The starting design is an antibody Fv directed at a MoaD/ThiS family protein from Hellea.

Target sequence: MITILFFGNLGDIFPTMEISLPPSVITIEDLTLWLSENMFISEKTLLKKGNRISINKNIITGNVSLKDGDEIAFMSPLSGG

Starting design: VH: EVQLLESGPELVRLGASVKVSCKASGYTFTIHAIYWVKQSHGKSLEWIGYIIAYFDVASYNQKFKGKATLTVDKSSSTAFMHLNSLTSEDSAVYYCARREVGPEKMVLKEYWGQGTSVTVSS VL: DIVMTQAAPSVPVTPGESVSISCRSSKSLLFEDGSTYLYWFLQRPGQSPQLLIYRGSNRASGVPDRFSGSGSGTAFTLRISKVEAEDVGVYYCMQNFEDSYTFGGGTKLDVK

A model of the two together, with the target as the first chain:
């Protein structure tokens, strides 16, 4: 099981998701493609410039491997109010 | 075997409503979106919208906002499309479909219903 | 909305020969990360549409190697090498670069 969280503007649309890690999903890039094509949660939206990804509360860069039990958060910048 | 089975042909009057069903089997219904496509006779395909069963959240092509309403019943693994205030321009074949990212490799596949013919008569 | 144009309404072909089907978009479908948001579908007579190509050039599962997609920006090509009789049907391009997905008008492949 992995947990997928959405914050900022993304969180206004998508609640938290808990799913079994699909066997074909090895990395964060695999997960974004899976979300985009399986669920129509567009990777253009998730990976928009300025957006950040954390795994287990650590901000990541690059194509990081995923494992069972991971907590993945997709975060859009909050607008300055 | 993954299958999307749509409801049968509909003959309906101007101004009435119709509800098309799309029964899913052979996969975990909640982790896939179902999307809907309209094909009028002799015309191209038009994308209507999708519904994400996990969230029960729908998104629509602007052209179909107010015309189509997408819902799901998770307990029966069925997606529905409701069309209101029918006009002759709503006469078409309506398809449901879903995408799948392969369980063993990152390659896409799609599954389509057989289509539901809706004929709006005066 | 992004307009998808398939200029040829039909293309004749003899089995065993190769053919190309063209599609143009009114805006670039190339995203900053290099992804191309173009899809190709086939609808055989009396059947539901079938996904052939996703993301510009990737073949969907079960699609034979004789189908290939190419192009970038606003101009796209579906190539079918060594056409078979079963390839008859209408081919549609589609974009999902913007929220309102749009299809081209279709190109009928007339085998023989």
């Amino acid at each position: 099981m992995i947990t997928i969280l959405f914050f900022g503007n993304l969180g206004d649309i998508f609640p938290t998701m808990e799913i079994s890690l699909p066997p074909s999903v090895i990395t964060i890039e695999d997960l974004t493609l899976w979300l985009s094509e399986n669920m129509f949660i567009s990777e253009k939206t998730l990976l928009k410039k300025g957006n950040r990804i954390s795994i287990n509360k650590n901000i990541i860069t690059g194509n990081v491997s995923l494992k069972d039990g991971d907590e993945i958060a997709f975060m859009s910048p909050l607008s300055g109010g | 075997e993954v299958q999307l089975l749509e409801s049968g042909p509909e003959l309906v009057r101007l101004g009435a409503s119709v509800k098309v069903s799309c029964k899913a089997s052979g996969y975990t219904f909640t982790i896939h979106a179902i999307y809907w496509v309209k094909q009028s006779h002799g015309k191209s395909l038009e994308w209507i919208g999708y519904i994400i069963a996990y969230f029960d959240v729908a998104s629509y092509n602007q052209k179909f906002k107010g015309k189509a309403t997408l819902t799901v019943d998770k307990s029966s693994s069925t997606a529905f499309m409701h069309l209101n205030s029918l006009t002759s321009e709503d006469s078409a074949v309506y398809y449901c479909a879903r995408r799948e990212v392969g369980p063993e490799k990152m390659v896409l596949k799609e599954y389509w219903g057989q289509g539901t013919s809706v004929t709006v008569s005066s | 909305d992004i307009v998808m144009t398939q200029a040829a309404p039909s293309v004749p072909v003899t089995p065993g020969e190769s053919v190309s089907i063209s599609c143009r978009s009114s805006k670039s479908l190339l995203f900053e990360d290099g992804s191309t948001y173009l899809y190709w579908f086939l609808q055989r007579p009396g059947q539901s549409p079938q996904l052939l190509i996703y993301r510009g050039s990737n073949r969907a599962s079960g699609v034979p190697d004789r189908f290939s997609g190419s192009g970038s920006g606003t101009a796209f090509t579906l190539r079918i090498s060594k056409v078979e009789a079963e390839d008859v049907g209408v081919y549609y391009c589609m974009q999902n670069f913007e929220d309102s997905y749009t299809f081209g008008g279709g190109t009928k492949l007339d085998v023989k």

Numbering is sequential along each chain. Antibody residues are marked HC (heavy chain) or LC (light chain), and unmarked residues in the contacts belong to the target. The structures and outcomes described here are all model predictions, untested by experiment.

The Fv straddles the target helix carrying Trp34, Glu37 and Asn38. CDR-H1 hydrogen bonds to Asn38, while HC Tyr35, HC Tyr50 and HC Arg99 surround the exposed Phe40. CDR-H2 covers a hydrophobic patch around Phe14, Pro15, Met17 and Met39, and CDR-H3 reaches to Ser24. The LC meets a more charged surface at Glu37, Glu43 and Lys44. Each mutant is compared with the parent, the best design up to that point.

## Mutant 1

HC tyrosine 35 goes to phenylalanine, with LC phenylalanine 31 to glutamate, tyrosine 37 to methionine and tyrosine 101 to isoleucine. Predicted binding is about the same, and the parent stays. The Fv docks differently: LC Glu31 forms a salt bridge with Lys48, LC Met37 lies against Asn9, and the other two positions lack steady contacts. This says little about what the original pose tolerates.

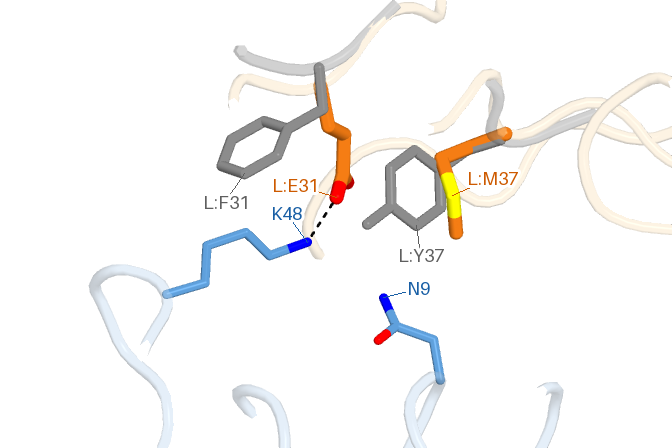
LC tyrosine 37 to methionine and phenylalanine 31 to glutamate, with the parent overlaid on the new pose, old side chains in gray, new in orange, and target Asn9 and Lys48 in blue. Only one of the repeated predictions is pictured each time, with dashes for its possible hydrogen bonds; the discussion ignores those that don't recur across predictions.

## Mutant 2

LC tyrosine 37 to valine and phenylalanine 97 to leucine are computed to be neutral together, and are not kept. Both rings rested on Lys44, and LC Tyr37 hydrogen bonded to Glu43. The smaller replacements make hardly any contact and the pose changes, suggesting that the rings help position the LC.

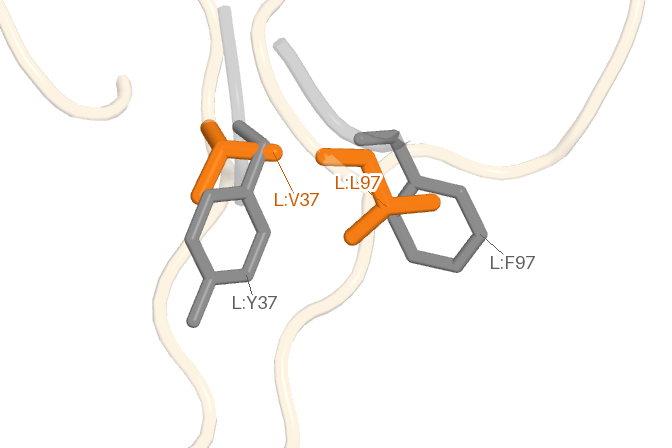
LC tyrosine 37 to valine and phenylalanine 97 to leucine, with the parent overlaid on the new pose and no target residue near enough to draw.

## Mutant 3

With HC tyrosine 50 to methionine, tyrosine 54 to asparagine and proline 103 to tryptophan, plus LC arginine 55 to leucine, predicted binding is weaker. Aromatic contacts with Phe40, Met17 and Met39 go, as do the salt bridges from LC Arg55 to Glu37 and Glu43. In a new pose, HC Asn54 finds Lys57 and Glu71 and HC Trp103 covers Pro15 through Met17, apparently without making up the loss.

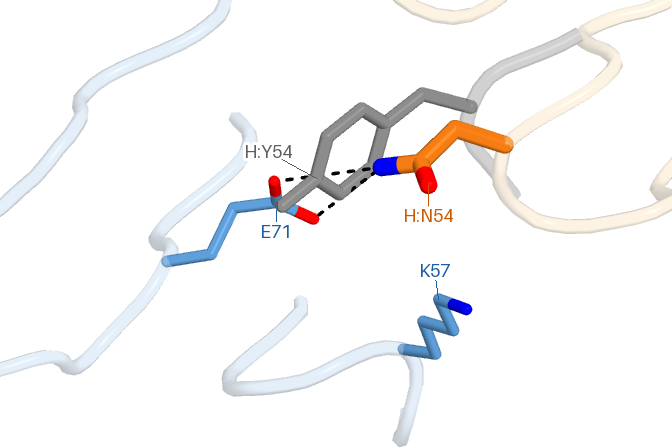
HC tyrosine 54 to asparagine beside target Lys57 and Glu71, with the parent overlaid on the new pose.

## Mutant 4

Four HC substitutions come together: tyrosine 35 to isoleucine, valine 101 to aspartate, proline 103 to serine and methionine 106 to glutamine. The set is computed to be very unfavorable, and the Fv cannot be placed reliably. HC Val101 lay against Trp34 and HC Met106 reached Leu33, so polar groups there plausibly suit the helix poorly, though the ring lost beside Phe40 may also matter.

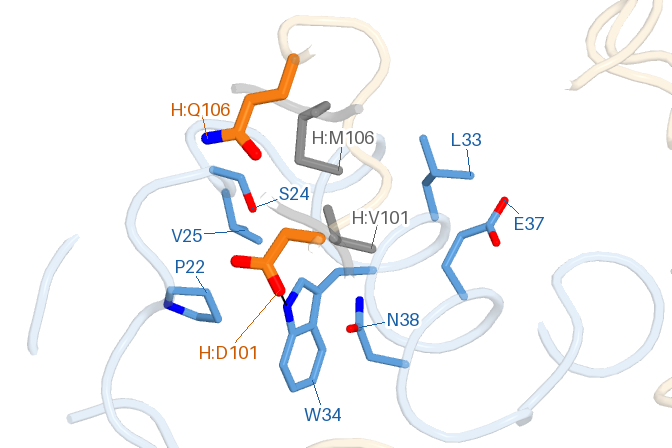
HC valine 101 to aspartate and methionine 106 to glutamine, with target residues including Ser24, Leu33, Trp34 and Asn38.

## Mutant 5

HC lysine 105 to glutamate joins LC glutamate 32 to tyrosine and aspartate 33 to asparagine. Predicted binding is stronger, and this becomes the parent. In CDR-L1, LC Asp33 sat close to the like-charged Glu43, whereas asparagine hydrogen bonds to it. LC Tyr32 turns an idle position into one that touches Leu47 and Lys49 and bonds to the Leu47 backbone, and LC Phe31 now reaches Leu47 too. HC 105 still only grazes Ser24, so the LC pair is the likelier source of the gain.

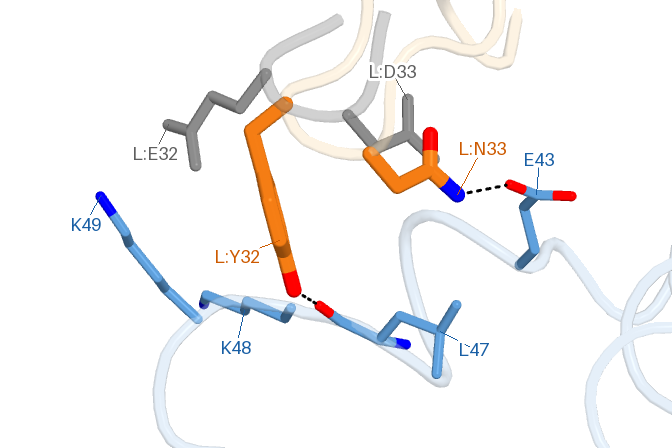
LC glutamate 32 to tyrosine and aspartate 33 to asparagine, with target Glu43, Leu47, Lys48 and Lys49.

## Mutant 6

HC isoleucine 31 to leucine and proline 103 to glutamate, with LC tyrosine 37 to phenylalanine and tyrosine 101 to aspartate, leave predicted binding essentially level. The parent is retained. HC Glu103 adds contacts with Pro22 and Ser24, but HC 31 leaves Trp34, and both LC 101 and HC Arg99 leave Phe40. LC Phe37 still lies against Glu43 and Lys44 without the hydrogen bond, so the ring may matter more than the hydroxyl.

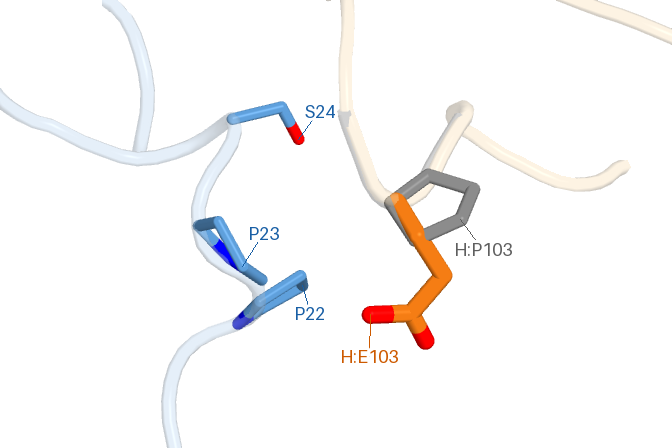
HC proline 103 to glutamate beside target Pro22, Pro23 and Ser24.

## Mutant 7

Changing HC isoleucine 52 to threonine, phenylalanine 55 to methionine and leucine 108 to aspartate, along with LC phenylalanine 97 to leucine, makes predicted binding much weaker. HC Thr52 trades nonpolar contact with Met39 for a bond to its backbone, HC Met55 misses Met17, and LC Leu97 scarcely reaches Lys44. HC Asp108 loses Glu37 and may be repelled by it. CDR-H3 also loosens around Ser24.

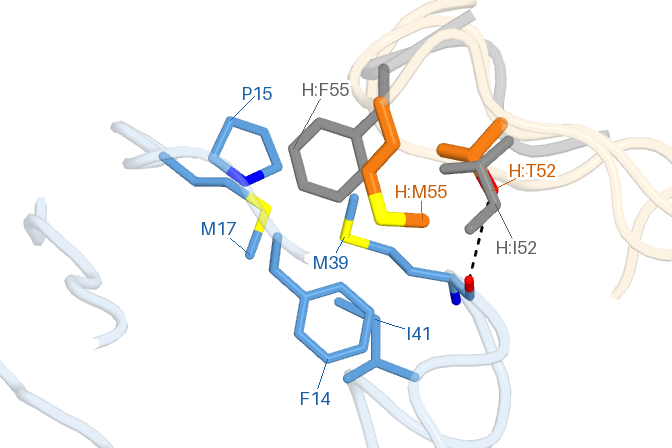
HC phenylalanine 55 to methionine and isoleucine 52 to threonine, with target Phe14, Pro15, Met17, Met39 and Ile41.

## Mutant 8

HC isoleucine 31 to alanine, LC phenylalanine 31 to proline and LC tyrosine 101 to glycine are computed to be strongly unfavorable. No dependable pose emerges. The original side chains covered Trp34, Lys44 with Leu47, and Phe40, respectively, so the likely cost is buried surface, perhaps compounded by altered loop shapes.

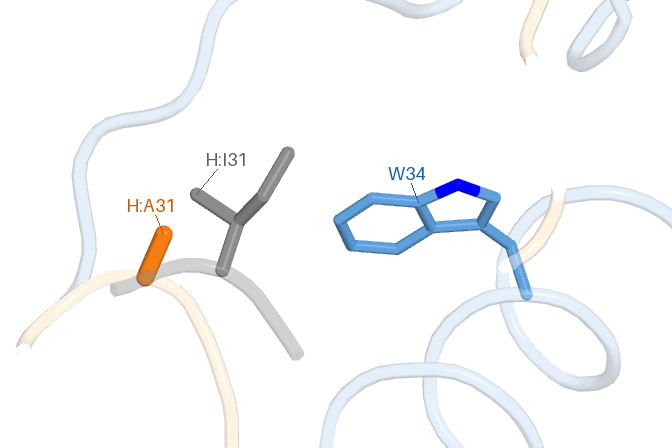
HC isoleucine 31 to alanine beside target Trp34.

## Mutant 9

In CDR-H2, HC alanine 53 becomes proline and valine 57 becomes isoleucine. The pair is computed to be favorable and is carried forward. The contacts explain little: HC Pro53 has no steady partner, HC Ile57 only brushes Ile13 and Pro15, and HC Phe55 loses Ile41. Proline might stiffen the loop in a useful shape.

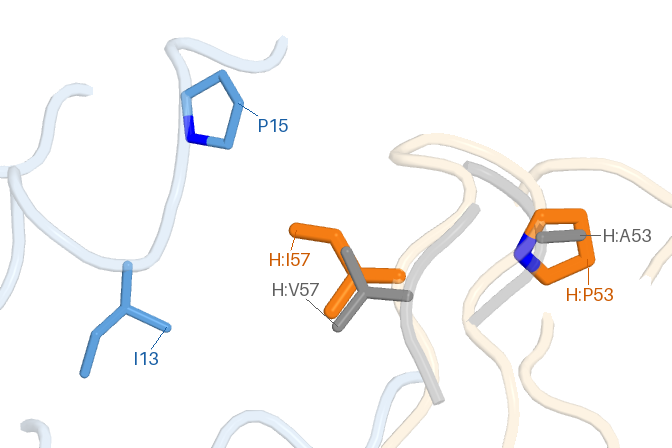
HC valine 57 to isoleucine and alanine 53 to proline, with target Ile13 and Pro15.

## Mutant 10

For HC glutamate 105 to phenylalanine with LC tyrosine 37 to leucine and tyrosine 101 to valine, predicted binding is far weaker. HC Phe105 gains nothing, and LC Val101 still meets Phe40. LC Leu37, however, gives up Glu43 and Lys44, and CDR-L1 shifts from Lys44 and Leu47 toward Glu29, Thr32 and Leu33. As in mutants 1 and 2, losing this ring accompanies a displacement.

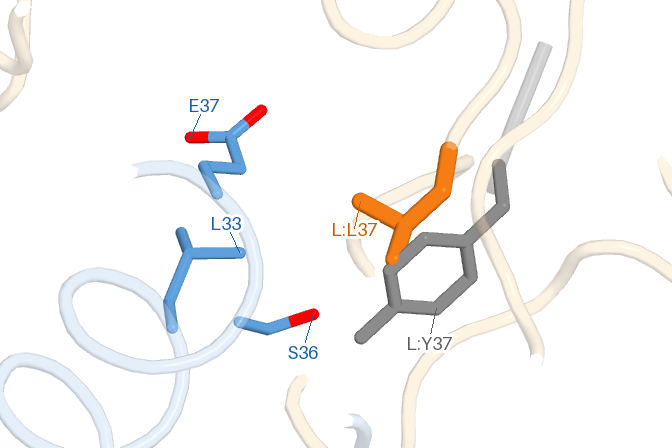
LC tyrosine 37 to leucine near target Leu33, Ser36 and Glu37, with the parent overlaid on the new pose.

## Mutant 11

HC proline 103 to glutamate and LC tyrosine 39 to aspartate produce no appreciable change in predicted binding, so neither is adopted. HC Glu103 makes a backbone hydrogen bond with Ser24, which proline only skims in this parent. LC 39 loses its hydrogen bond and contact with Glu37, and LC Tyr101 leaves Phe40. The gain and losses may cancel.

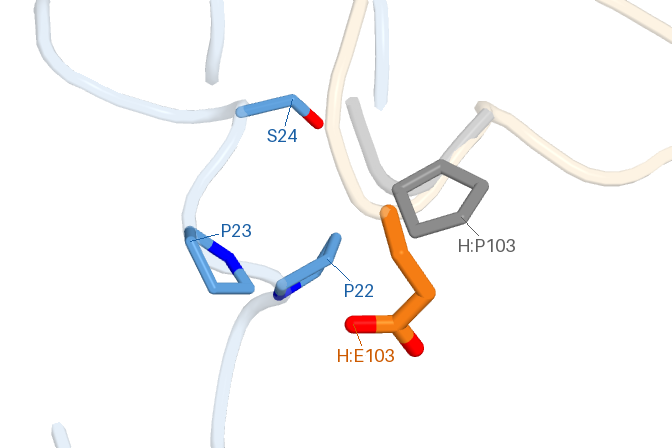
HC proline 103 to glutamate, with target Pro22, Pro23 and Ser24.

## Mutant 12

HC isoleucine 52 to leucine and leucine 108 to glycine are computed to be unfavorable. HC Leu52 keeps Met39 and adds Ile41, but glycine has nothing to lay against Glu37. CDR-H3 rearranges, with HC Val101 moving from Trp34 to Glu37 and HC Gly102 losing its bond to Ser24, while HC His32 releases Asn38. HC Leu108 may therefore brace the loop.

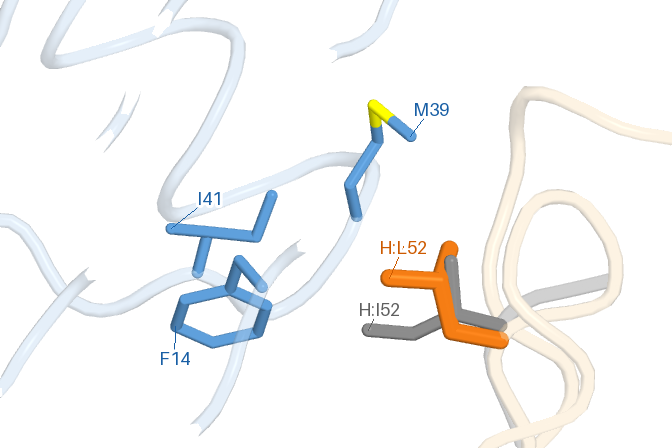
HC isoleucine 52 to leucine beside target Phe14, Met39 and Ile41.

## Mutant 13

HC aspartate 56 to glycine and proline 103 to glutamate come with LC glutamate 98 to aspartate and serine 100 to aspartate. Predicted binding is stronger, giving a new parent. HC Glu103 lies against Pro22 and hydrogen bonds to Ser24 through its backbone, which, unlike proline's, has an amide hydrogen to donate. LC Tyr37 also gains contact with Glu43. The other three positions hardly engage the target, yet HC Glu103 brought no net gain in mutants 6 and 11, so credit cannot be assigned.

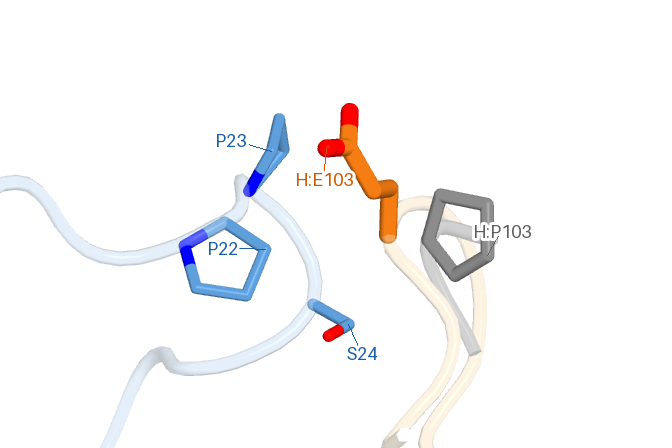
HC proline 103 to glutamate next to target Pro22, Pro23 and Ser24.

## Mutant 14

HC tyrosine 35 to aspartate, glycine 102 to leucine and glutamate 103 to phenylalanine, plus LC asparagine 96 to tyrosine, are computed to be highly unfavorable. The docking becomes uncertain. Aspartate puts a charge where a ring met Phe40, and the added bulk in CDR-H3 could obstruct its close backbone approach to Ser24.

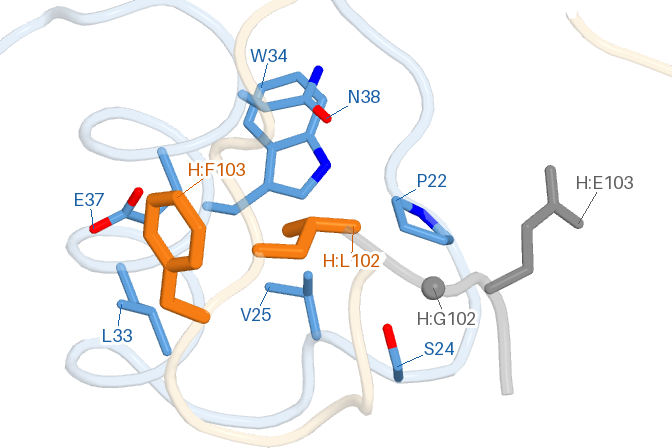
HC glutamate 103 to phenylalanine and glycine 102 to leucine, overlaid on the parent's pose near target Pro22, Ser24, Val25 and Trp34.

## Mutant 15

When HC tyrosine 50 becomes valine and leucine 108 becomes lysine, predicted binding is much weaker. Valine still touches Phe40 but cannot make the tyrosine's hydrogen bond to its backbone. HC Lys108 forms a salt bridge with Glu37, yet CDR-H3 loses Pro22 and Val25. That glutamate already pairs with HC Arg99 and LC Arg55, so another positive charge may add little.

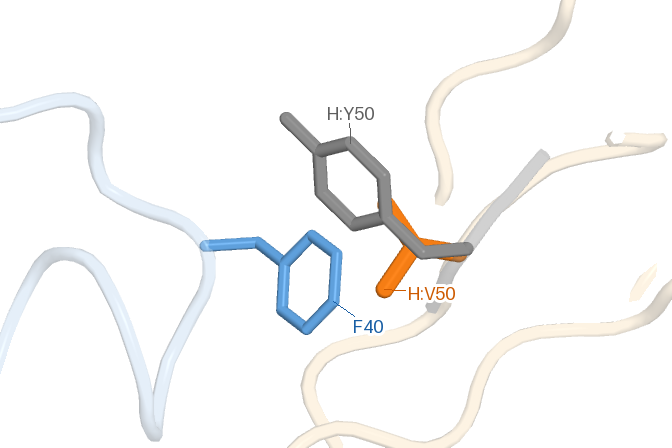
HC tyrosine 50 to valine beside target Phe40.

## Mutant 16

The pairing of HC phenylalanine 55 to asparagine with LC phenylalanine 31 to methionine is computed to be very unfavorable. Small, polar HC Asn55 retains Pro15 but uncovers Phe14 and Met17. LC Met31 keeps Lys44 and meets Glu43 but loses Leu47, while LC Ser35 releases Glu43 and LC Tyr37 leaves Lys44. Either missing ring could be responsible.

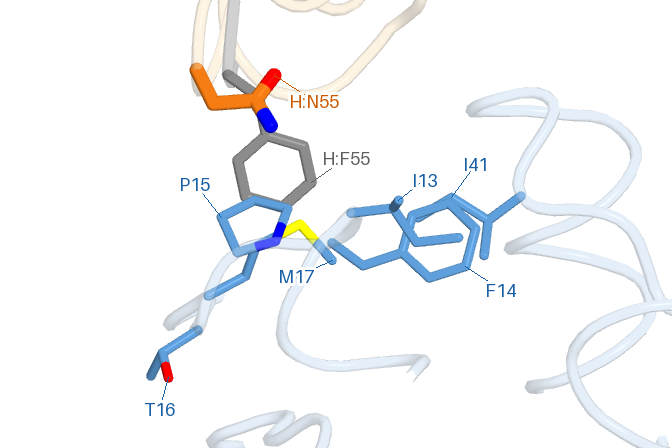
HC phenylalanine 55 to asparagine, with target residues including Phe14, Pro15 and Met17.

## Mutant 17

HC phenylalanine 55 to leucine and arginine 99 to histidine accompany LC tyrosine 39 to asparagine and aspartate 98 to tyrosine. Predicted binding is far weaker. Leucine, though hydrophobic, also falls short of Met17. HC His99 keeps Phe40 but loses the salt bridge to Glu37, which LC 39 abandons too, and LC Tyr98 adds nothing. Backbone bonds from HC Ile31 to Asn38 and HC Gly102 to Ser24 also disappear.

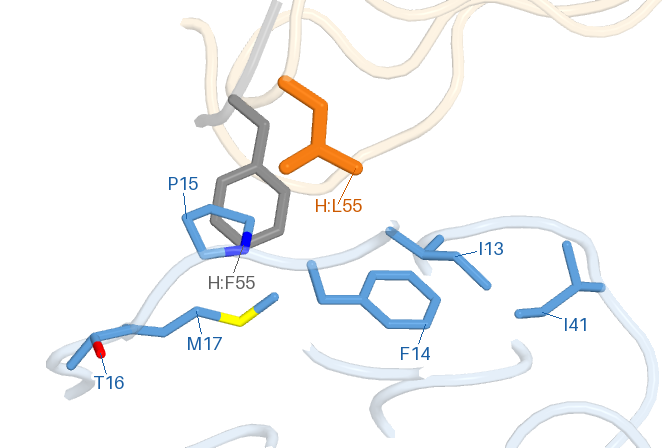
HC phenylalanine 55 to leucine, with target residues including Phe14, Pro15 and Met17.

## Mutant 18

HC alanine 33 to proline, tyrosine 50 to phenylalanine and arginine 99 to glycine, with LC serine 35 to aspartate, are computed to be strongly unfavorable. There is no trustworthy pose to inspect, but each threatens a polar interaction. Proline could break the backbone pairing with Asn38, phenylalanine lacks the hydroxyl for Phe40's backbone, glycine cannot pair with Glu37, and aspartate would face Glu43.

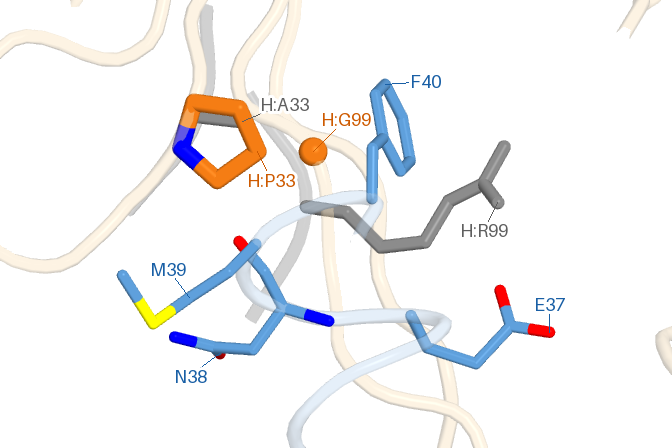
HC alanine 33 to proline and arginine 99 to glycine, overlaid on the parent's pose with target Glu37, Asn38, Met39 and Phe40.

## The resulting design

Mutant 13, which inherits the substitutions of mutants 5 and 9, is the best overall. Its interface is modelled with confidence, and its predicted binding is much stronger than the starting design's.

Final design: VH: EVQLLESGPELVRLGASVKVSCKASGYTFTIHAIYWVKQSHGKSLEWIGYIIPYFGIASYNQKFKGKATLTVDKSSSTAFMHLNSLTSEDSAVYYCARREVGEEEMVLKEYWGQGTSVTVSS VL: DIVMTQAAPSVPVTPGESVSISCRSSKSLLFYNGSTYLYWFLQRPGQSPQLLIYRGSNRASGVPDRFSGSGSGTAFTLRISKVEAEDVGVYYCMQNFDDDYTFGGGTKLDVK

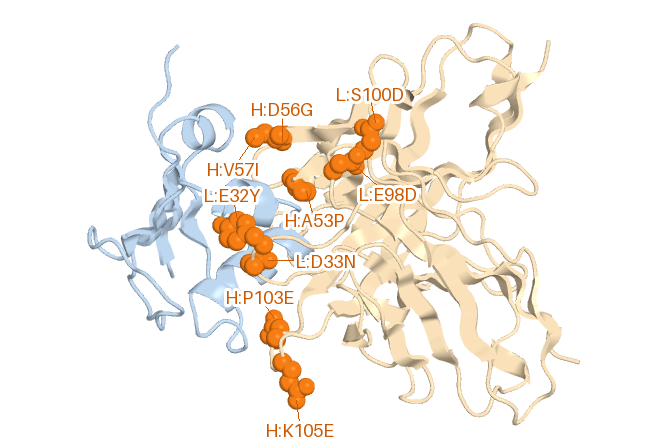
The final complex, with the target pale blue, the Fv pale orange and side chains that differ from the start as orange spheres.

## What the target wants

Every mutant combines substitutions, so preferences at single positions are inferences. At the center, the predictions favor a small HC Ala33 pairing with the Asn38 backbone, tyrosines at HC 35 and 50 around Phe40, and HC Arg99 and LC Arg55 meeting Glu37. The Phe14, Pro15 and Met17 patch appears to need the full ring of HC Phe55, with HC Tyr54 alongside. Nonpolar side chains at HC 31, 101, 106 and 108 suit the helix, while HC Gly102 and HC Glu103 offer backbone hydrogen bonds to Ser24.

On the LC, the predictions favor aromatic rings at 31, 32, 37 and 97 over Lys44 and Leu47, and neutral polar groups at 33 and 35 near Glu43. They argue against acids facing Glu43, bulk at HC 102, replacing HC Leu108 with glycine or a charge, and trading the central aromatic rings for smaller side chains.